The target is the chaperone NapD from Sutterella, or possibly one domain of it. The site of interest combines a helical surface with neighbouring strands, and the binder is an antibody Fv. All structures and binding outcomes here are computer predictions, not measurements.

Target sequence: MNCSAVLVVARPGRLDAAAEAVAQVEGVFVHQRDEDHDRLICTIEAETEREEVARFNAVSRLEPVLDASLLSHYVGLDADE

Starting Fv: VH: QVQLQESGPGLVAPSQSLSITCTVSGFSLSDYDVNWVRQPPGKGLEWLGMIRDDGDTYYNSALKSRLSISKDNSKSQVFLKMNSLHTDDTARYYCARDLFGIMAYWGQGTTVTVSS VL: DIVLTQSPASLSASVGETVTITCRASGNIGLNLAWYQQKQGKSPQLLVYYTSLLADGVPSRFSGSGSGTQYSLKINSLQPDDFGSYYCQHSFNNLTTFGGGTKLEIK

Computed backbone of the complex, before any changes:
Amino acid sequence: MNCSAVLVVARPGRLDAAAEAVAQVEGVFVHQRDEDHDRLICTIEAETEREEVARFNAVSRLEPVLDASLLSHYVGLDADE
Amino acid sequence: QVQLQESGPGLVAPSQSLSITCTVSGFSLSDYDVNWVRQPPGKGLEWLGMIRDDGDTYYNSALKSRLSISKDNSKSQVFLKMNSLHTDDTARYYCARDLFGIMAYWGQGTTVTVSS
Amino acid sequence: DIVLTQSPASLSASVGETVTITCRASGNIGLNLAWYQQKQGKSPQLLVYYTSLLADGVPSRFSGSGSGTQYSLKINSLQPDDFGSYYCQHSFNNLTTFGGGTKLEIK
Repeated sequence: MNCSAVLVVARPGRLDAAAEAVAQVEGVFVHQRDEDHDRLICTIEAETEREEVARFNAVSRLEPVLDASLLSHYVGLDADE
Repeated sequence: QVQLQESGPGLVAPSQSLSITCTVSGFSLSDYDVNWVRQPPGKGLEWLGMIRDDGDTYYNSALKSRLSISKDNSKSQVFLKMNSLHTDDTARYYCARDLFGIMAYWGQGTTVTVSS
Repeated sequence: DIVLTQSPASLSASVGETVTITCRASGNIGLNLAWYQQKQGKSPQLLVYYTSLLADGVPSRFSGSGSGTQYSLKINSLQPDDFGSYYCQHSFNNLTTFGGGTKLEIK
């Protein structure tokens, strides 16, 4: 299981739409909102790096999303490693 | 293992066009973005553009009118074309795999000299 | 439209010294900044991403820090293999820019 923390920057005034759209992407979870700066802190979870990259790319292309960037990267979060 | 390798013409005359091919292995072009970066002799890195996994392209605004990036996913190749060459376009040209806006994997680069 | 300004443009130092290279952004880029090392005649190599995270295989004597518009790369106990050029880099909205570079030379 791979997990990345991702900063999502919404288009101005579009934070609610971005949060809703991001939450629809499989394996992507919204953890915090910064309404003053139209930003979300999210995690992307996937079985493989390939899936993780695909989910990141999908998030980055959502209409209310202006940008997505990596905050951290975690590998081997499952107990058996 | 992830690898990228550039292949270009070496020497090109001014006013002509440059074509460089980046051949990749160890990953699919349908999954990852690829950047083009150049470096004139003795100078710094200059980003030229990017082709995304879905085929969308983005370019350095100063060079946009002369650049075209394309790819063939089935051949694992990314193509850079630059028109109307000047001697200032003499540089080493790199392709690099982009992940989250970060370039962890680079080709060796290919040197292109623009000279009469 | 973000411009990255590196300083110094060149720097001379001896093996064993500690050096700091800086990168200034023309606007707030948060923590979204990477550092690359380029040895003479070689391709760039990723050192640091997201301001302070070390790429795989990078020795812990390298460290990155900063926020907002001011960023630093620190190299403790310089080794012969550390001499070369260093570049900062930022990406946003599918566009990328590099700093002008800092050349680190042996004294």

The helical part of the site includes Glu49, Arg50, Glu52, Val53, Phe56, Asn57 and Arg61, while the strands supply Leu7 and Leu66 through His73. Target residues have no prefix. Binder residues carry H: or L: for the heavy or light chain and are numbered sequentially along each. Every step modifies the template, the best design so far, which at first is the starting Fv.

Problem: Does L:Tyr50Phe improve predicted binding to the target?

Solution: No, it is a large regression. In CDR-L2, L:Tyr50 rests against Leu70 and Leu71. Phenylalanine keeps the ring and drops only the hydroxyl, yet the variant cannot be placed reliably on the target. The original packing does not explain so large an effect.

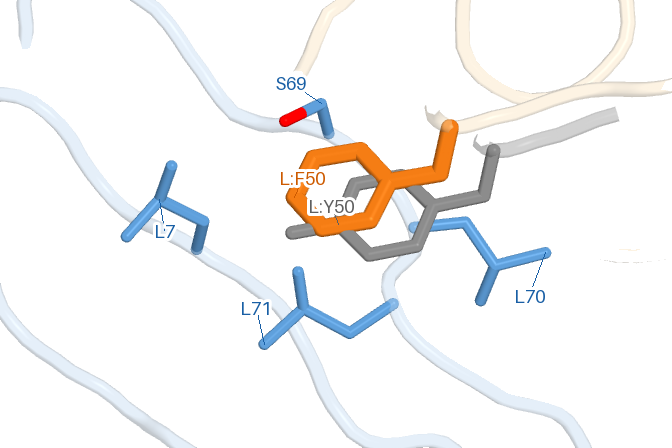
L:Tyr50Phe is shown near Ser69, Leu70 and Leu71, with the old side chain gray, the new one orange and target residues blue. In every panel, a dashed line is a polar contact in that particular model; the text counts only contacts that most of the models share.

Problem: Compare the L:Asn93Gln variant with the template: which is predicted to bind more tightly?

Solution: The template. This CDR-L3 position keeps its backbone hydrogen bond to Asp67, and the longer glutamine reaches Leu66. However, the adjacent L:Phe92 loses contact with Val9, so the extra length may disturb how the loop sits.

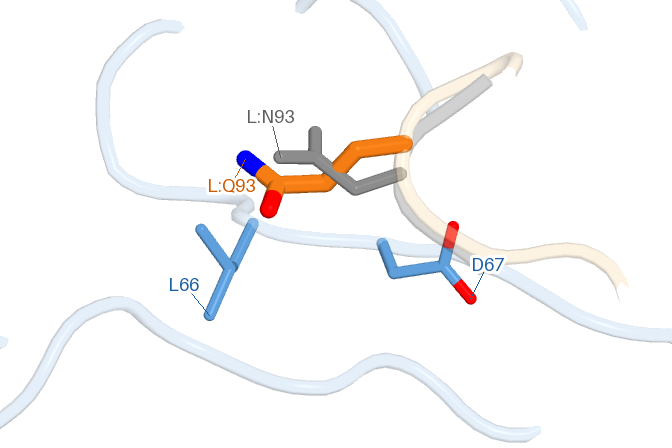
L:Asn93Gln is shown with Leu66 and Asp67.

Problem: Evaluate L:Asn32Thr with L:Leu53Trp: is the predicted binder better, worse or equivalent?

Solution: Much worse. L:Asn32 in CDR-L1 only grazes Ser69, and L:Leu53 in CDR-L2 just brushes Leu71 and Ser72. The variant has no dependable binding arrangement. Tryptophan may be too bulky beside the strand, though either substitution could be responsible.

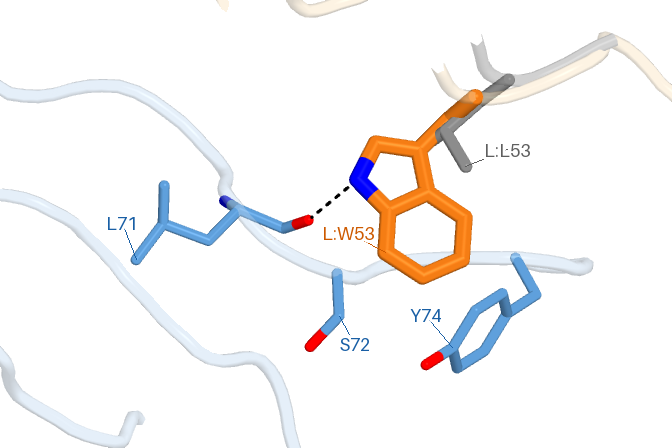
L:Leu53Trp is shown with Leu71, Ser72 and Tyr74.

Problem: Would H:Asp54Trp with L:Phe92Arg be expected to mature affinity?

Solution: No, predicted affinity erodes sharply. H:Asp54 in CDR-H2 forms a salt bridge with Arg61, while L:Phe92 lies against Val9, Leu66 and Asp67. The pair removes a complementary charge and puts a charge beside hydrophobic residues. Either might explain why no convincing complex emerges.

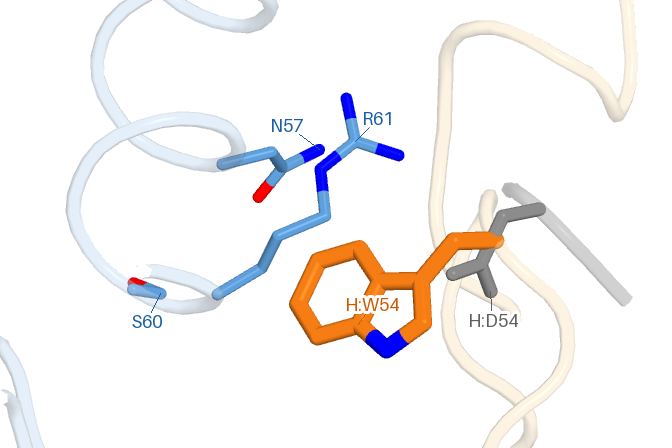
H:Asp54Trp is shown with Asn57, Ser60 and Arg61.

Problem: Is H:Gly101Lys predicted to damage the interface?

Solution: No, it likely benefits binding, and the variant becomes the template. Glycine at this CDR-H3 position makes no lasting contact, whereas lysine lies against Phe56. Its long hydrocarbon stem suits an aromatic face, which may outweigh the loss of a backbone hydrogen bond from H:Asp31 to Asn57.

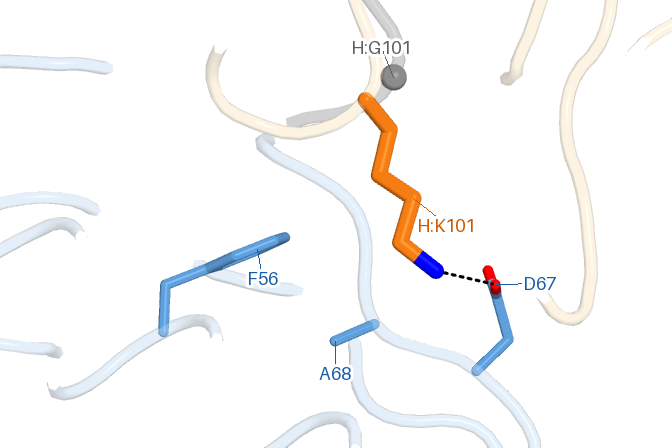
H:Gly101Lys is shown with Phe56, Asp67 and Ala68.

Problem: Is the variant with H:Arg52Lys and H:Asp54Ser predicted to bind more tightly than the template?

Solution: No, far less tightly. In CDR-H2, H:Arg52 hydrogen-bonds to Asn57 and Ser60 but sits near the like-charged Arg61. Lysine keeps that positive charge, while serine removes the acid that pairs with Arg61. Uncompensated repulsion could be why the binder finds no reliable placement.

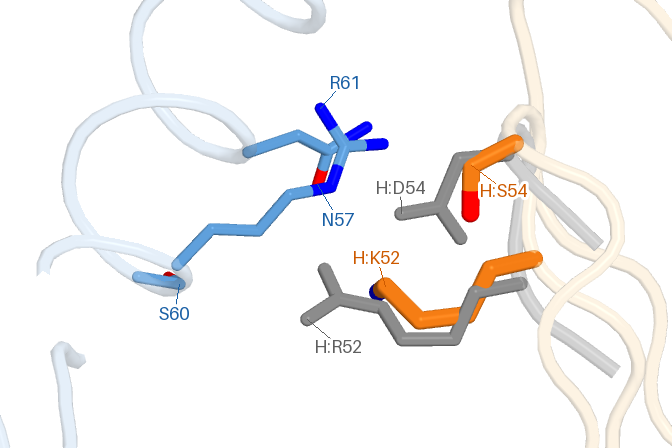
H:Arg52Lys and H:Asp54Ser are shown with Asn57, Ser60 and Arg61.

Problem: Does H:Asp31Thr with H:Phe100Tyr represent a predicted improvement?

Solution: No, binding comes out about the same, and the template stays. In CDR-H1, threonine trades the salt bridge with Arg50 for a hydrogen bond, adds packing on Val53 and restores the backbone bond to Asn57. In CDR-H3, tyrosine keeps the phenylalanine's contacts with Phe56 and Leu70 but loses Glu52 and Val53. Gains and losses may cancel.

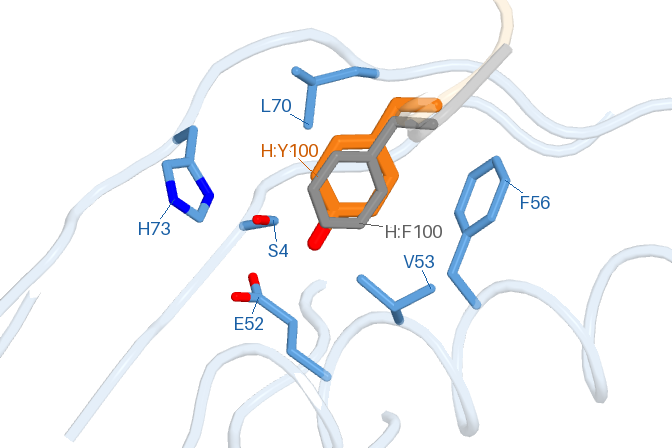
H:Phe100Tyr is shown with Glu52, Val53, Phe56, Leu70 and His73.

Problem: Which is predicted to bind more tightly, the template or the variant with H:Arg52Gln and L:Thr96Ser?

Solution: The variant, so both substitutions carry forward. Glutamine gives up the arginine's hydrogen bonds and only skims Arg61, but it removes the opposition of like charges. Arg61 now pairs with H:Asp33 instead of H:Asp54, and L:Tyr50 gains contact with Ser69. L:96 in CDR-L3 has no steady contact either way. Charge relief is a plausible cause, although neither substitution is tested alone.

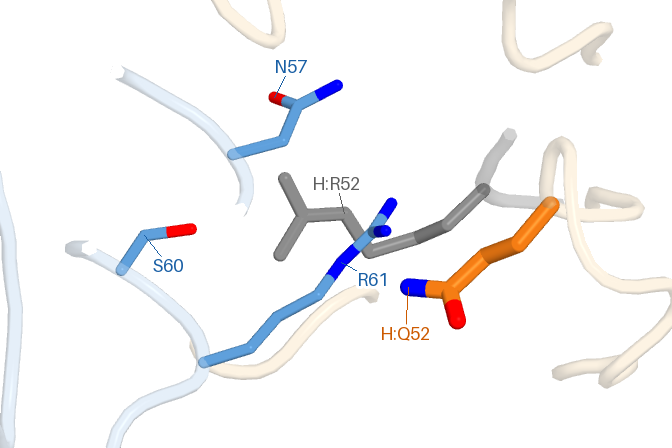
H:Arg52Gln is shown with Asn57, Ser60 and Arg61.

Problem: Evaluate H:Phe100Val with L:Asn32His: better, worse or equivalent in predicted binding?

Solution: Worse. H:Phe100 spans helix and strand, touching Glu52, Val53, Phe56, Leu70 and His73, whereas the small valine reaches only Val53. Histidine keeps the hydrogen bond from L:32 to Asp67 and adds one to Ser69. Elsewhere, H:Lys101 leaves Phe56 and H:Asp33 leaves Arg61. The added polar contact apparently cannot repay these losses.

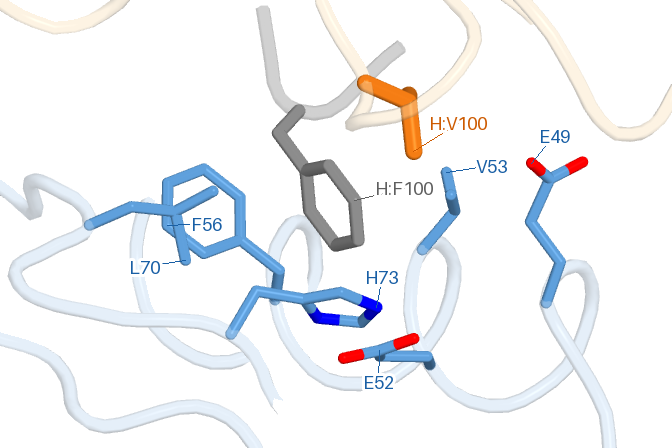
H:Phe100Val is shown with Glu52, Val53, Phe56, Leu70 and His73.

Problem: Would H:Asp33Asn with L:Tyr50Phe count as affinity-maturing in the predictions?

Solution: No, predicted affinity falls. Neutralising H:Asp33 in CDR-H1 removes its salt bridge with Arg61 and leaves only a glancing contact with Asn57, although H:Asp54 takes over the pairing. L:Phe50 shifts from Ser69 and Leu70 to Leu70 and Leu71. The complex persists with phenylalanine this time, but both designs carrying it fall behind their templates.

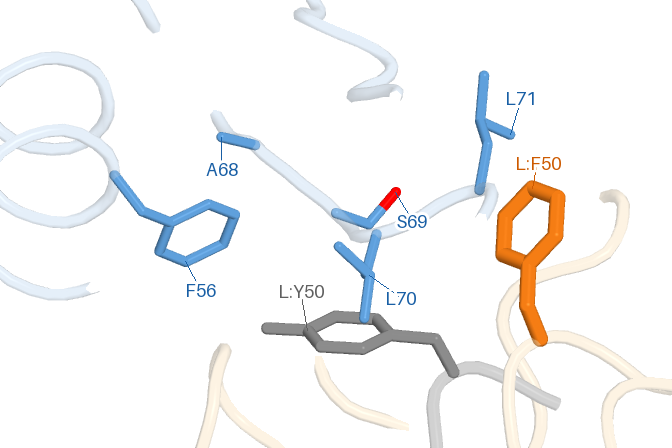
L:Tyr50Phe is shown with Ser69, Leu70 and Leu71.

Problem: Would H:Lys101His with L:Leu53Ile be expected to damage the interface?

Solution: Yes, binding likely suffers badly. In the template, H:Lys101 covers Phe56, and L:Leu53 now fits against Leu70, Leu71 and Ser72. Histidine lacks lysine's reach and is mostly uncharged, while isoleucine branches closer to the backbone. No trustworthy complex results, and the blame cannot be divided.

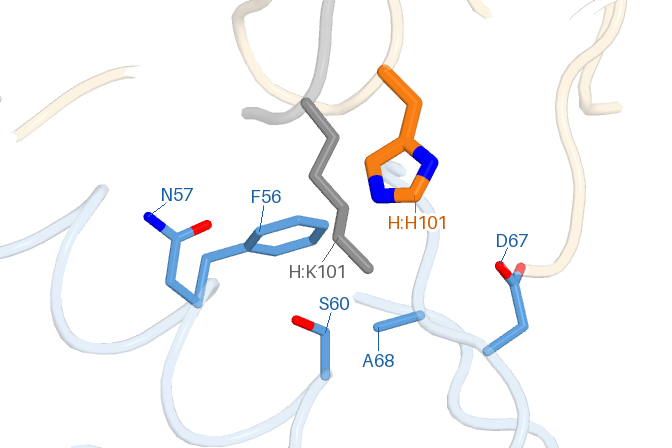
H:Lys101His is shown with Phe56, Asp67 and Ala68.

Problem: Does the variant with H:Tyr32Thr and L:Leu53Phe bind more tightly in the predictions?

Solution: No, much less tightly. H:Tyr32 in CDR-H1 leans on Val53, which threonine may be too short to reach. Phenylalanine meanwhile puts a rigid ring where leucine fits the strand. Either could account for the lack of a settled binding position.

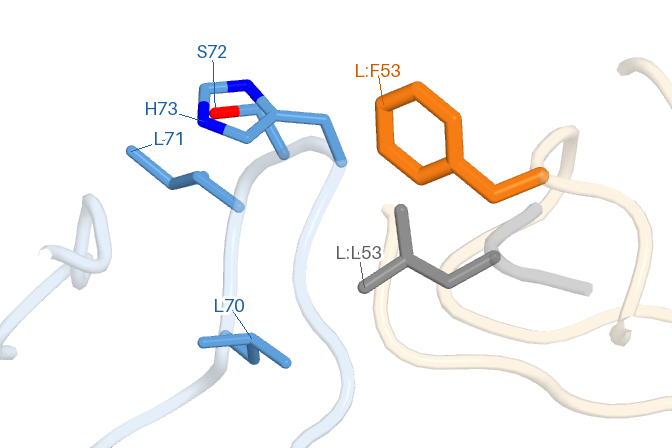
L:Leu53Phe is shown with Leu70, Leu71, Ser72 and His73.

Problem: Is H:Gln52Glu a predicted improvement?

Solution: No, it is a large regression. Where glutamine scarcely meets Arg61, glutamate packs against it and forms a salt bridge, so the contacts do not explain the result. Perhaps another acid is costly near H:Asp33, H:Asp53 and H:Asp54. A new salt bridge need not mean a better design.

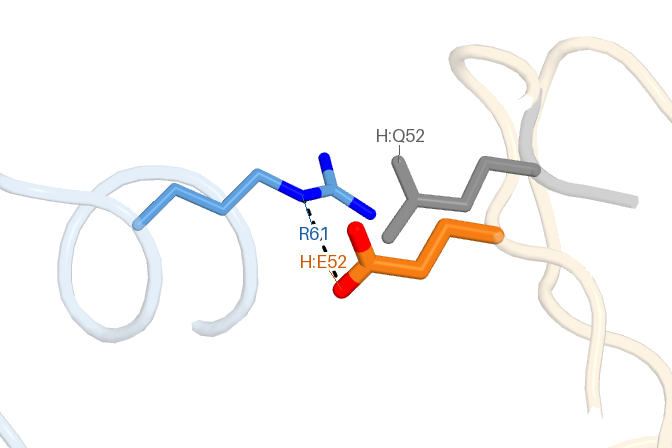
H:Gln52Glu is shown with Arg61.

Problem: Compare the template with the variant carrying H:Asp31Glu and L:Phe92Ile: which has the tighter predicted binding?

Solution: The template, by a wide margin. H:Asp31 pairs with Arg50, and L:Phe92 rests on Leu66 and Asp67. The substitutions preserve charge and hydrophobicity respectively, yet the variant has no credible placement. Side-chain length or shape may matter at one or both positions.

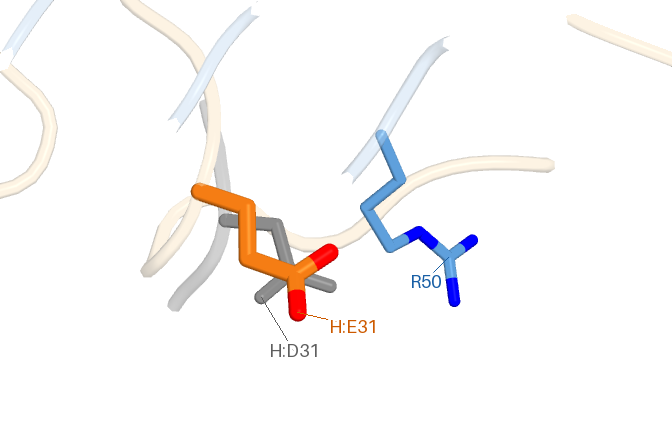
H:Asp31Glu is shown with Arg50.

Problem: Evaluate H:Lys101Arg: is it predicted to be a better, worse or equivalent binder?

Solution: A far worse binder. Arginine still lies on Phe56 and adds a hydrogen bond to Asn57. H:Asp33 also bonds to Asn57, surrendering Arg61 to H:Asp54. The broader arginine tip may force this rearrangement, and positive charge alone is evidently not enough here.

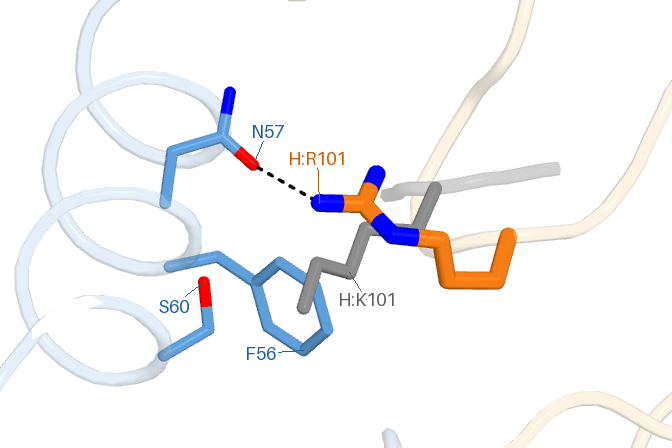
H:Lys101Arg is shown with Phe56, Asn57 and Ser60.

Problem: Would H:Ile102Val with L:Thr51Val be expected to mature affinity?

Solution: Yes, predicted affinity rises, and both join the template. Neither H:102 in CDR-H3 nor L:51 in CDR-L2 touches the target consistently, before or after. However, H:Lys101 gains a hydrogen bond to the backbone of Ala68. The effect is probably indirect, through loop positioning, and cannot be assigned to either substitution alone.

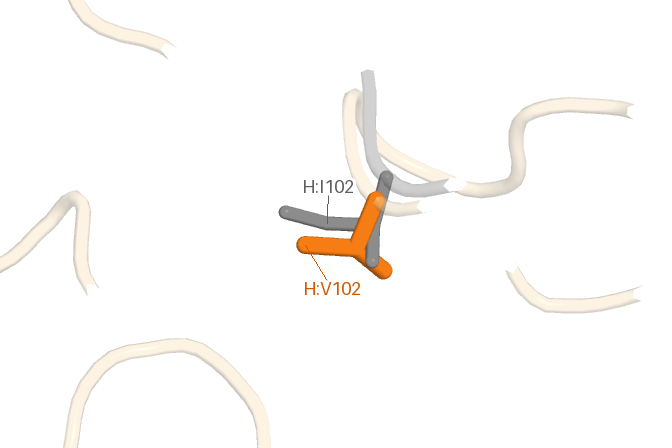
H:Ile102Val is shown with no target residue close enough to be drawn.

Problem: Do the predictions indicate that H:Phe100His with L:Leu53Tyr damages the interface?

Solution: Yes, binding likely suffers greatly. Histidine hydrogen-bonds to Glu52 and still touches Phe56 and Leu70, but loses Val53 and His73. Tyrosine exchanges leucine's packing along the strand for a hydrogen bond to the Leu71 backbone. Despite some gains elsewhere, the salt bridge from H:Arg97 to Glu49 and the bond from H:Lys101 to Ala68 disappear. Polar bonds seem a poor replacement for this packing.

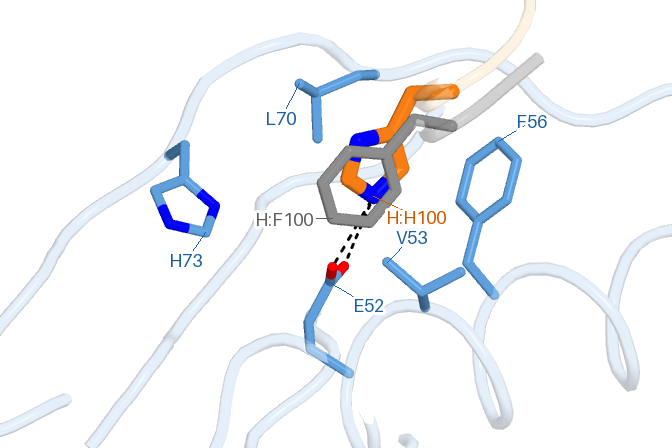
H:Phe100His is shown with Glu52, Val53, Phe56, Leu70 and His73.

Problem: Is the H:Lys101Gly variant predicted to bind more tightly than the template?

Solution: No, far less tightly. By now lysine packs on Phe56, forms a salt bridge with Asp67 and bonds to the Ala68 backbone. Glycine can do none of this with a side chain, and no reliable complex remains. Since the starting Fv docks with glycine here, the intervening substitutions may have increased reliance on lysine.

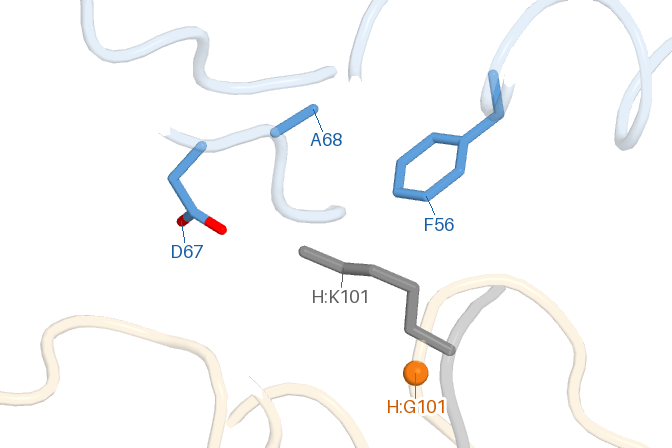
H:Lys101Gly is shown with Phe56, Asp67 and Ala68, with the variant laid onto the earlier design's pose.

The best design overall carries H:Arg52Gln, H:Gly101Lys, H:Ile102Val, L:Thr51Val and L:Thr96Ser. Its interface is modelled with confidence, and its predicted binding is far better than that of the starting Fv.

Final Fv: VH: QVQLQESGPGLVAPSQSLSITCTVSGFSLSDYDVNWVRQPPGKGLEWLGMIQDDGDTYYNSALKSRLSISKDNSKSQVFLKMNSLHTDDTARYYCARDLFKVMAYWGQGTTVTVSS VL: DIVLTQSPASLSASVGETVTITCRASGNIGLNLAWYQQKQGKSPQLLVYYVSLLADGVPSRFSGSGSGTQYSLKINSLQPDDFGSYYCQHSFNNLSTFGGGTKLEIK

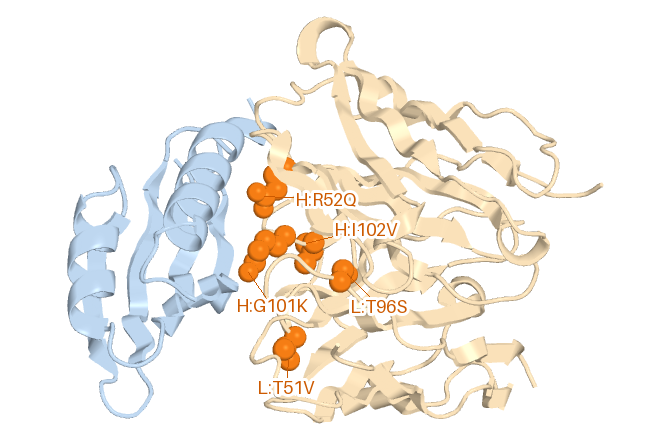
The final complex is shown with the target pale blue, the binder pale orange and side chains that differ from the start as orange spheres.

The predictions favor a binder that ties this target's helix to its strand through CDR-H3. H:100 suits a large aromatic ring across Val53, Phe56 and Leu70, with phenylalanine retained and tyrosine tolerated in one pairing. H:101 favors lysine, whose stem covers Phe56 while its tip reaches Asp67 and Ala68. Along the strand, the preferred design uses L:Tyr49, L:Tyr50 and L:Leu53 around Leu70, L:Phe92 on Leu66, and L:Asn32 bonding to Asp67. On the helix, H:Asp33 and H:Asp53 balance Arg61, H:Arg97 and H:Tyr32 hold Glu49, and H:Asp31 rests on Arg50. Neutral glutamine fares best at H:52.

The clearest predicted liabilities are glutamate at H:52, arginine or glycine at H:101, phenylalanine at L:50 and glutamine at L:93. Replacing L:Leu53 or L:Phe92, or putting valine or histidine at H:100, also looks unfavorable, though that evidence comes only from paired substitutions. Overall, the predictions favor preserving close packing over adding polar bonds at its expense.